Changing a minibinder against ribosomal protein S1p

The target is SSU ribosomal protein S1p from an uncultured Gammaproteobacteria bacterium.

Target sequence: MEEDDFMSYASTHKKGSIVEVTVAEVTSSGAVVELADEITGYLKAGEISEERVDDVSTVLKVGDKIEVAIVNIDRKTRNISVSIKAKNSAEEKAAMANYNKQSSDAVEGATLGDLLKKAKQ

Starting binder: SKEIEKAVDDLVIVIIYLMKKGYDDVIVKVKKFKVLIYFAKISKSWIIFFKPKKGSDKKIAKKIYKKLKKKLKKLLPKKKIRFFYLDN

Here is the predicted structure of the unmutated complex.
């Protein structure tokens, strides 16, 4: 049985994954992005930034390489939704989790002075 | 005021050093002003948390934060650096 490229992609990527994509098409309301060869997804204008984006073509161009989070993979419709806002939120959450783990361990952390000495070696 | 500028300049030096060495997930303690800087790289983005500790002068801490953010954005305009002030 020949491998289904969509199903292979869906089996190796899940909701919340951060991936680099290439903008394939742009309209005022969103952009079609290429996640992998022959695998596309959609980025809605409202998922680009916290600020309103009235026309996506003013902030994205065909060929741009951008990082996005996968928001949904619909296997029945073969639709993949992506979001820059979700990517930014996922990055912040990951950093906060690591920070909370480190900050609860009182031994962690170097002083500015110690690091400055190392930087000037 | 000169102490604030020195701390900001030293922080810039240290953050650029950490970036050049590929270090991340690091807490930098600024004892004089009772603030912490958390530096991480997640995917292709650098994340900076700025945390004033209990007992810090909040006005001075915020001033250091704003100056640090401004200087790093000016010196590293092509880097995707996201700044967060943690005032819990």
């Amino acid at each position: 049985m020949e491998e289904d490229d969509f199903m292979s992609y869906a089996s190796t990527h899940k909701k919340g994954s951060i991936v680099e994509v290439t903008v394939a098409e742009v309209t005022s309301s969103g952009a079609v992005v290429e996640l992998a060869d022959e695998i596309t997804g959609y980025l809605k204008a409202g998922e680009i930034s916290e600020e309103r984006v009235d026309d996506v073509s003013t902030v994205l161009k065909v060929g741009d390489k951008i990082e996005v989070a996968i928001v949904n993979i619909d296997r029945k419709t073969r639709n993949i939704s992506v979001s820059i806002k979700a990517k930014n939120s996922a990055e912040e959450k990951a950093a906060m989790a690591n920070y909370n783990k480190q900050s609860s361990d009182a031994v962690e952390g170097a002083t500015l002075g110690d690091l400055l000495k190392k930087a000037k070696q | 005021s000169k102490e604030i500028e020195k701390a900001v300049d030293d922080l810039v030096i240290v953050i650029i050093y950490l970036m050049k060495k590929g270090y991340d997930d690091v807490i930098v303690k600024v004892k004089k002003f009772k603030v912490l800087i958390y530096f991480a790289k997640i995917s292709k983005s650098w994340i900076i948390f700025f945390k004033p500790k209990k007992g810090s002068d909040k006005k001075i801490a915020k001033k250091i934060y704003k100056k640090l953010k401004k200087k790093l954005k000016k010196l590293l305009p092509k880097k995707k650096i996201r700044f967060f002030y943690l005032d819990n």

All structures and outcomes here are computed, with each verdict resting on how a modelled interface scores rather than on an experiment.

Q: What happens when the binder changes tyrosine 17 to tryptophan and phenylalanine 49 to isoleucine?

A: The variant is inferior by the score, so the starting design remains the parent, the best so far and the base for the next trial. Trp17 keeps the contacts with target Lys118 and Ala119. Phe49 spans target Ala95, Met96 and Tyr99, whereas the smaller Ile49 misses Tyr99, which may explain the loss.

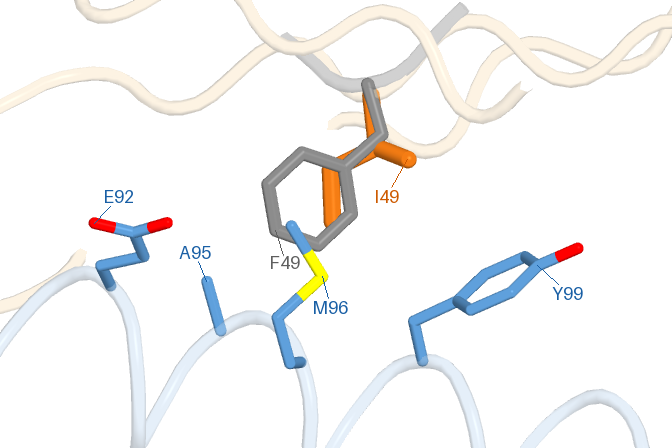
Phenylalanine 49 to isoleucine near target Ala95, Met96 and Tyr99, with the old side chain gray, the new orange and the target blue. Throughout, dashed lines are the polar contacts of just the one model drawn; the text goes by what most predictions agree on, which may be fewer bonds.

Q: How do serine 45 to phenylalanine and phenylalanine 49 to tyrosine fare?

A: They are predicted to be strongly deleterious, and the binder cannot be placed reliably. Phe45 cannot make serine's hydrogen bond to target Glu91, and Tyr49 brings a hydroxyl to a largely nonpolar patch. Either could be responsible.

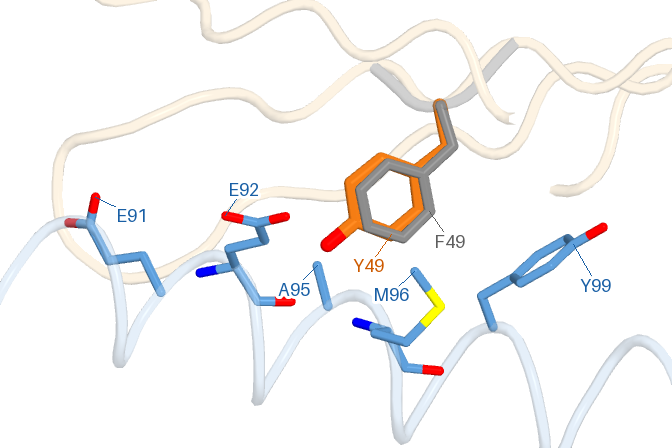
Phenylalanine 49 to tyrosine, laid onto the parent's pose, near target Ala95, Met96 and Tyr99.

Q: What about leucine 36 to arginine with tyrosine 38 to valine?

A: This is a far poorer predicted binder, with no dependable pose. The parent's Tyr38 lies against target Ala95, Asn98 and Tyr99, a surface valine is probably too small to cover. Arg36 adds charge where leucine only grazes target Tyr99.

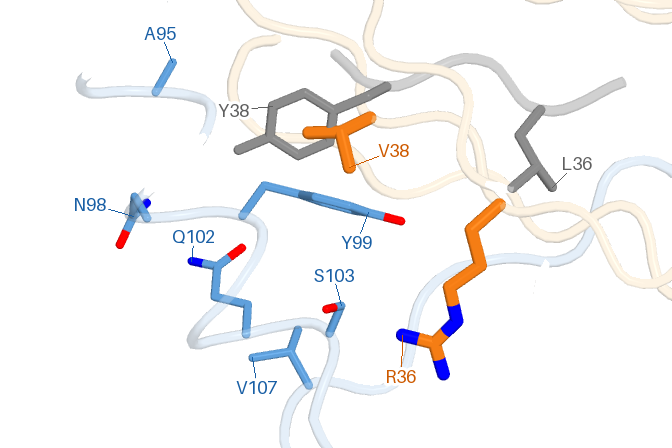
Tyrosine 38 to valine and leucine 36 to arginine near target Ala95, Asn98 and Tyr99.

Q: What follows from valine 30 to methionine and lysine 44 to tyrosine?

A: The pair is predicted to be neutral and is not kept. Met30 still meets target Leu112. Tyr44 trades a salt bridge with target Glu20 for packing against Ile18 and Glu20 and a backbone hydrogen bond to Glu91, perhaps an even exchange.

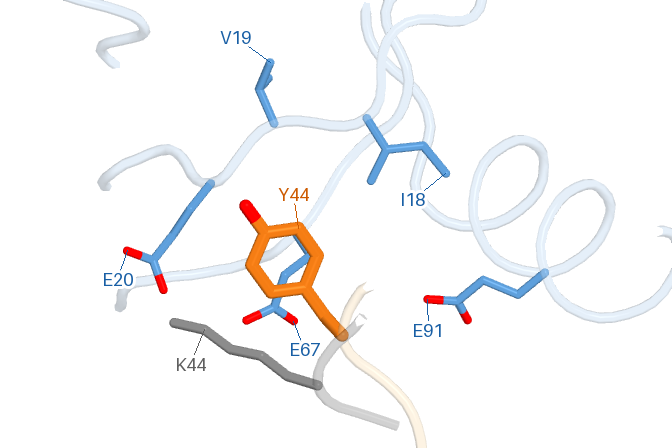
Lysine 44 to tyrosine near target Ile18, Glu20, Glu67 and Glu91.

Q: How do isoleucine 42 to lysine and phenylalanine 84 to valine compare with the parent?

A: They are predicted to diminish binding. Ile42 touches target Glu91, Ala94 and Ala95, but lysine retains only Glu91. Val84 scarcely reaches target Glu92, where the ring rested. Both changes seem to thin the packing along this target helix.

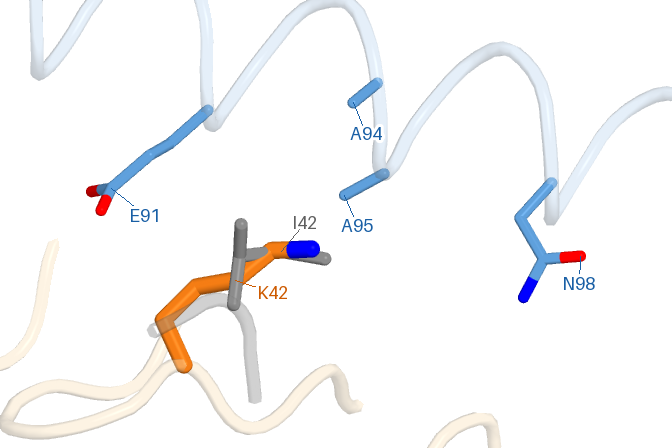
Isoleucine 42 to lysine near target Glu91, Ala94 and Ala95.

Q: What do aspartate 25 to asparagine and lysine 80 to aspartate do?

A: They are predicted to boost binding, and this variant becomes the parent. Asn25 keeps the backbone hydrogen bond to target Gln102 and adds one from its side chain, an amide that can donate as well as accept. Position 80 has no lasting target contact before or after, so Asn25 offers the simpler explanation, but neither change is tested alone.

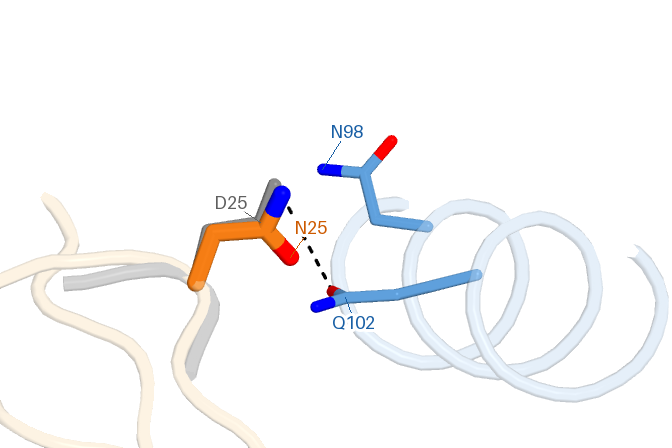
Aspartate 25 to asparagine near target Asn98 and Gln102.

Q: What comes of leucine 11 to methionine and leucine 18 to phenylalanine?

A: The result is a poorer predicted binder. Met11 still touches target Leu112, and Phe18 gains contact with target Leu115. However, binder Ile27 and Lys29 lose hydrogen bonds to the target backbone at Ala110 and Gly109, suggesting that the new packing disturbs the neighbouring strand.

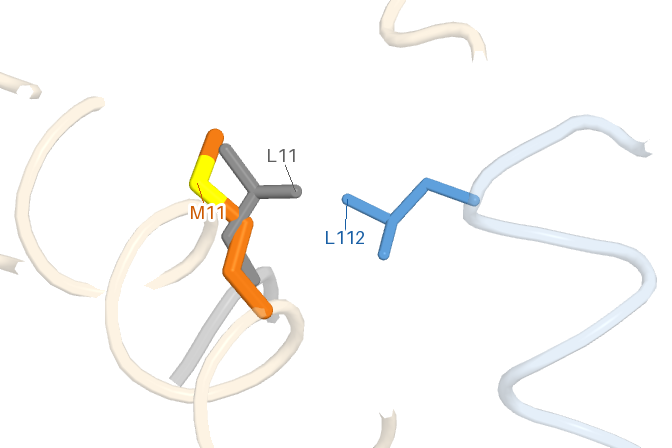
Leucine 11 to methionine beside target Leu112.

Q: And leucine 11 to isoleucine with phenylalanine 84 to glycine?

A: This variant is far inferior by the score. Ile11 stays against target Leu112, but Gly84 gives up target Glu92, and binder Phe49 loses target Tyr99. Glycine may also loosen its strand.

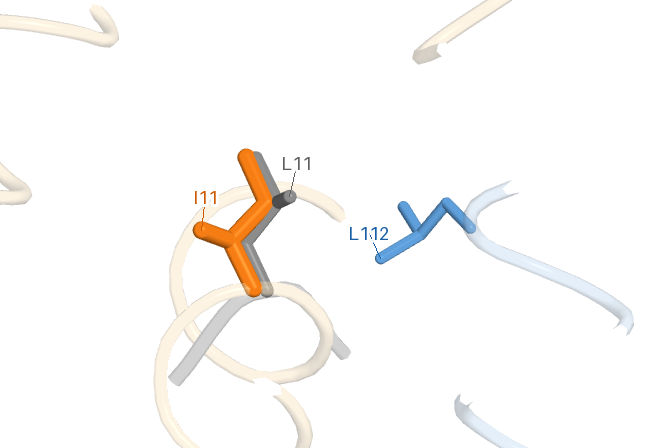
Leucine 11 to isoleucine beside target Leu112.

Q: What is the effect of phenylalanine 49 to glutamine and leucine 86 to glutamine?

A: They are predicted to diminish binding sharply, leaving the pose uncertain. Both original side chains rest on target Met96 and Tyr99, and polar amides probably suit that greasy surface poorly.

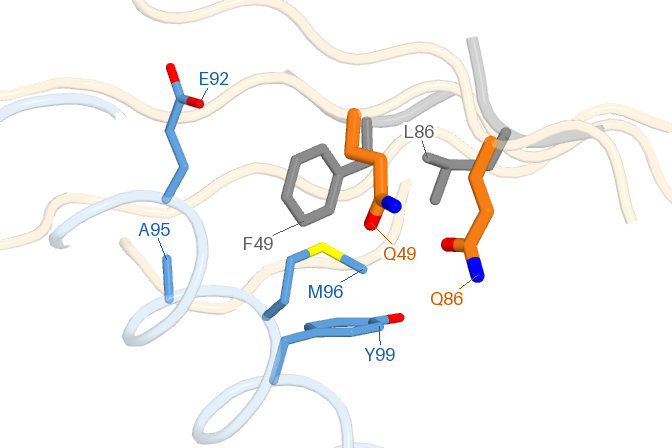
Phenylalanine 49 to glutamine and leucine 86 to glutamine near target Met96 and Tyr99.

Q: How does a trial of lysine 29 to serine and phenylalanine 49 to leucine turn out?

A: It gives a much poorer predicted binder. Ser29 keeps the backbone pairing and hydrogen bonds to target Glu108, but loses lysine's contacts with target Gly109 and Thr111. Leu49 holds target Tyr99 while releasing Ala95 and Met96, so being hydrophobic may not be enough here.

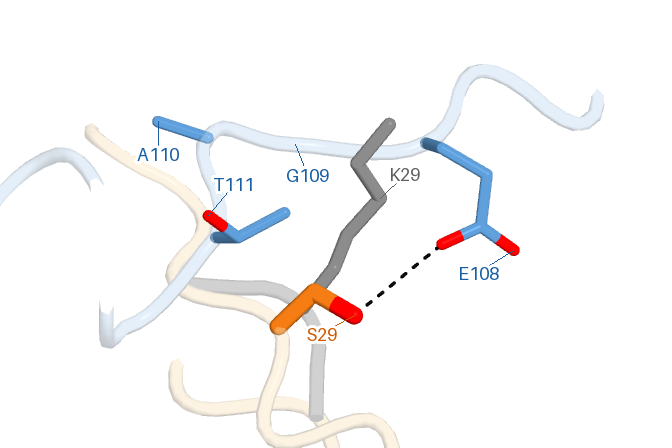
Lysine 29 to serine near target Glu108, Gly109 and Thr111.

Q: What about valine 28 to isoleucine and arginine 82 to histidine?

A: Together they are predicted to be deleterious. Ile28 preserves contact with target Leu112 and Leu115. Arg82 hydrogen bonds to target Asn88 and forms salt bridges with Glu91 and Glu92. The shorter, mostly uncharged histidine loses these, a plausible cause.

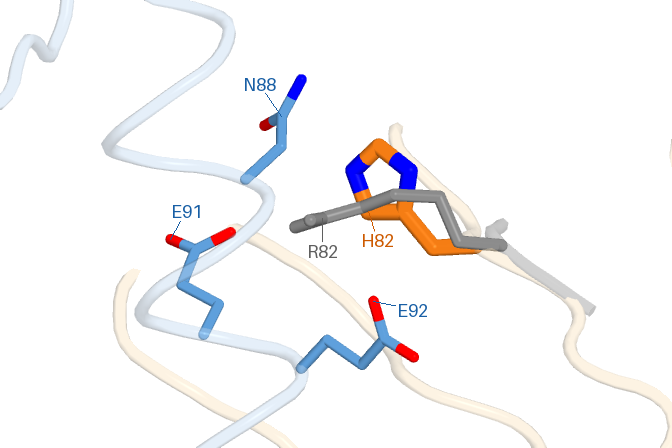
Arginine 82 to histidine near target Asn88, Glu91 and Glu92.

Q: What happens with tyrosine 38 to phenylalanine and phenylalanine 49 to isoleucine?

A: The design is markedly inferior by the score, and no trustworthy pose emerges. Both parent rings meet target Ala95 and Tyr99, so removing a hydroxyl from one and replacing the other may undermine a shared patch.

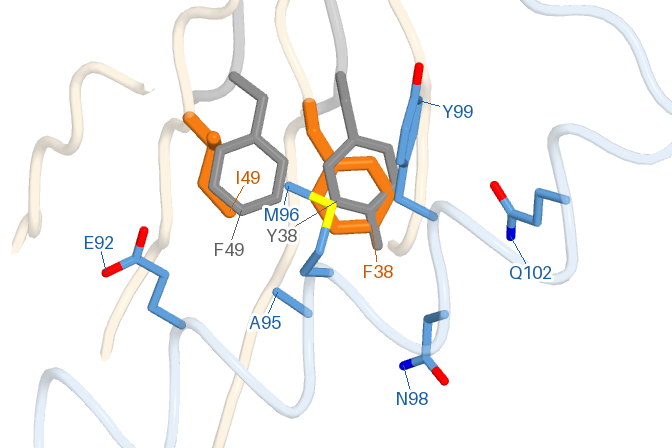
Tyrosine 38 to phenylalanine and phenylalanine 49 to isoleucine near target Ala95 and Tyr99.

Q: How do lysine 29 to methionine and tyrosine 38 to leucine fare?

A: They are predicted to diminish binding greatly. Met29 keeps the backbone pairing but lacks lysine's hydrogen bond to target Gly109. Leu38 loses target Ala95, and binder Phe49 slips off target Tyr99, hinting that Tyr38 helps position its neighbour.

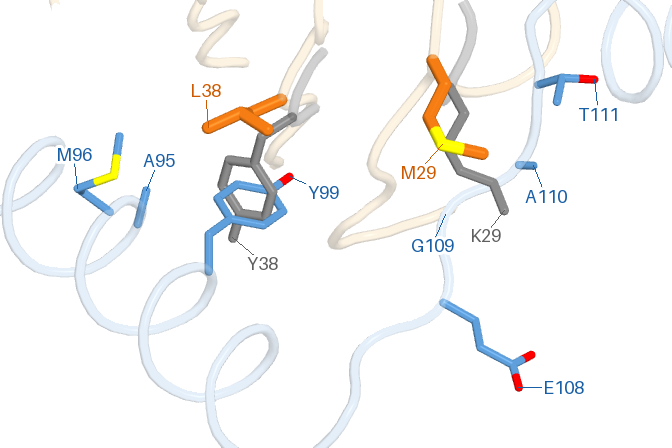
Lysine 29 to methionine and tyrosine 38 to leucine near target Ala95, Tyr99 and Gly109.

Q: What follows from tyrosine 38 to threonine and isoleucine 47 to phenylalanine?

A: A far poorer predicted binder results. Thr38 retains target Tyr99 but not Ala95. Phe47 touches target Glu91, Glu92 and Ala95 just as isoleucine does, so a ring here apparently cannot replace the one at 38.

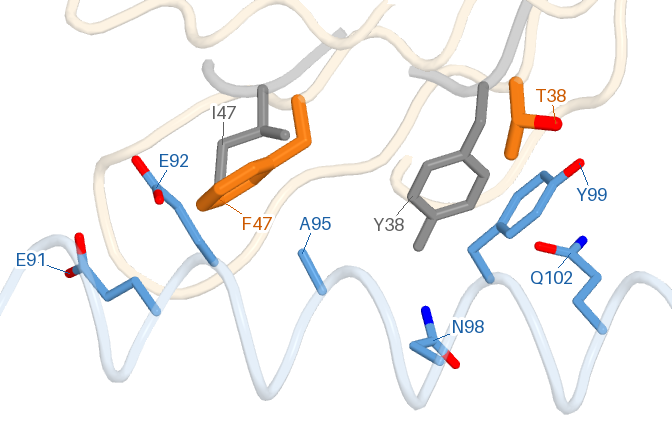
Isoleucine 47 to phenylalanine and tyrosine 38 to threonine near target Glu91, Ala95 and Tyr99.

Q: What do lysine 2 to proline and phenylalanine 49 to isoleucine do?

A: They are predicted to be highly deleterious. Ile49 again misses target Tyr99, and binder Arg82 loses its salt bridge to target Glu92. Neither residue at position 2 holds a target contact, so any cost of proline is not evident there.

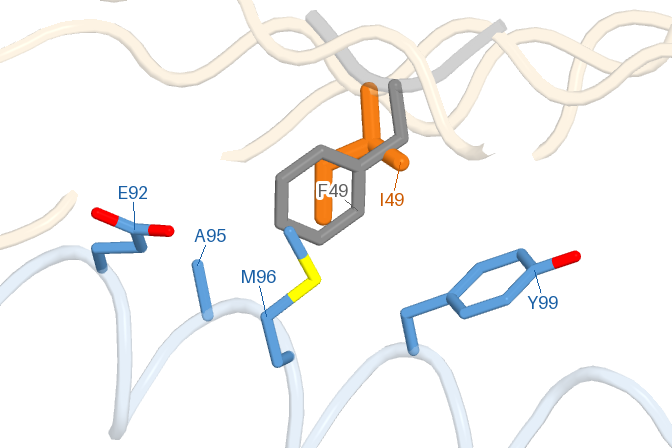
Phenylalanine 49 to isoleucine near target Glu92, Met96 and Tyr99.

Q: And lysine 31 to glycine with serine 43 to aspartate?

A: The variant is much inferior by the score and has no reliable placement. Glycine removes the side chain that rests on target Thr111. Ser43 hydrogen bonds to target Glu67, which would probably repel an aspartate.

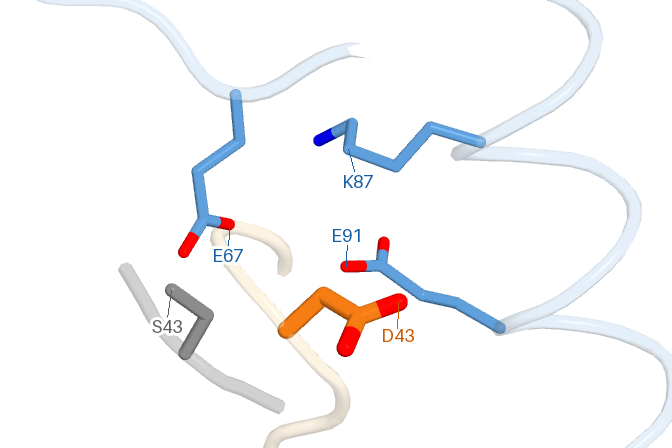
Serine 43 to aspartate, laid onto the parent's pose, near target Glu67, Lys87 and Glu91.

Q: What comes of serine 43 to arginine and phenylalanine 49 to isoleucine?

A: The pair is predicted to diminish binding. Arg43 replaces the hydrogen bond to target Glu67 with a salt bridge and reaches target Ile18. Ile49 this time loses target Ala95, which may outweigh those gains.

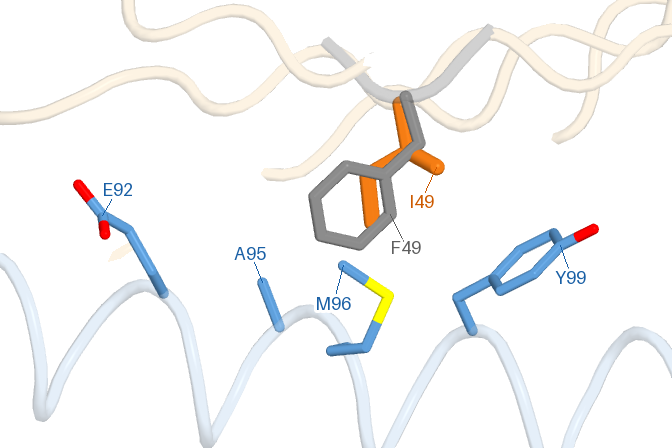
Phenylalanine 49 to isoleucine near target Ala95, Met96 and Tyr99.

Q: How do lysine 29 to threonine and serine 43 to arginine compare with the parent?

A: They are predicted to be beneficial, and both enter the new parent. Arg43 again pairs its positive charge with target Glu67 and leans on target Ile18, now with binder Phe49 intact. Thr29 gives up contacts with target Gly109 and Thr111 but keeps the backbone pairing and hydrogen bonds to the target backbone at Glu108. Binder Asp80 also gains a salt bridge to target Lys87. Either change, or both, may account for the gain.

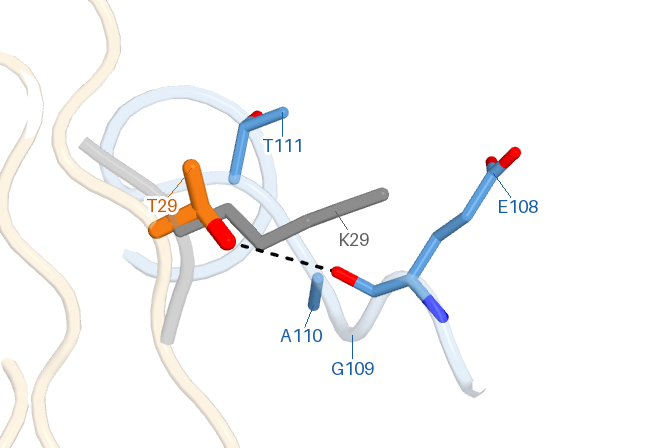
Lysine 29 to threonine near target Glu108, Gly109 and Ala110.

Q: What is the effect of phenylalanine 33 to asparagine and lysine 51 to arginine?

A: The variant is far inferior by the score, so the parent stands. Arg51 hydrogen bonds to target Tyr99, which lysine only brushes, but binder Lys31 loses target Thr111 and binder Ile47 loses target Glu91 and Glu92. Position 33 makes no persistent target contact in either form, though Phe33 might support the binder's fold.

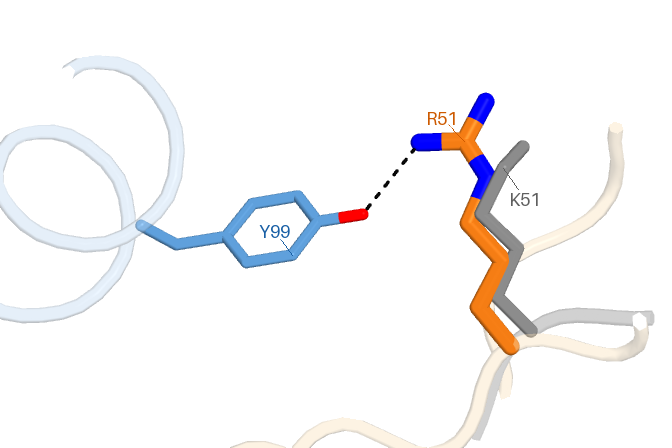
Lysine 51 to arginine beside target Tyr99.

The best design overall carries aspartate 25 to asparagine, lysine 29 to threonine, serine 43 to arginine and lysine 80 to aspartate. It is a better predicted binder than the start, with a confidently modelled interface.

Final binder: SKEIEKAVDDLVIVIIYLMKKGYDNVIVTVKKFKVLIYFAKIRKSWIIFFKPKKGSDKKIAKKIYKKLKKKLKKLLPKKDIRFFYLDN

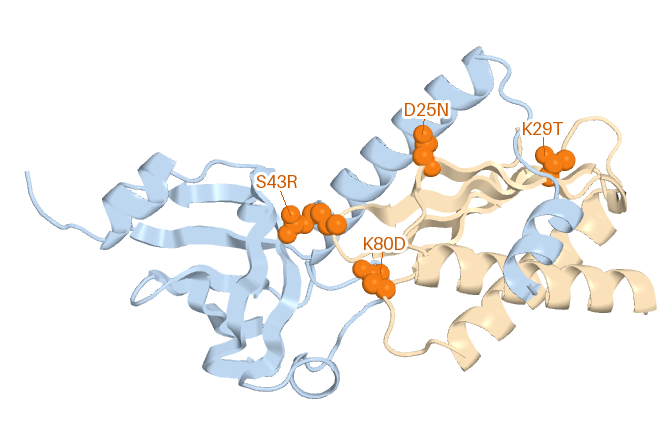
The whole final complex, target pale blue and binder pale orange, with side chains that differ from the start as orange spheres.

The predictions favor a binder that pairs its backbone at 27 and 29 with target Ala110 and Leu112, while nonpolar side chains at 11, 13, 14, 28 and 30 cover the patch formed by target Leu112, Leu115 and Leu116. Along the target helix from Glu91 to Tyr99, they favor the binder's aromatic Tyr38, Phe49 and Phe84, flanked by Ile42, Ile47 and Leu86. At the edges they favor arginines at 43 and 82 facing target glutamates, an amide at 25 for target Gln102, and threonine at 29.

The predictions argue against shrinking those rings, making the hydrophobic patch polar, or placing an acid beside target Glu67. Every trial that alters binder position 38, 49 or 84 is inferior by the score, although changes always come in pairs, so each single-position preference remains an inference.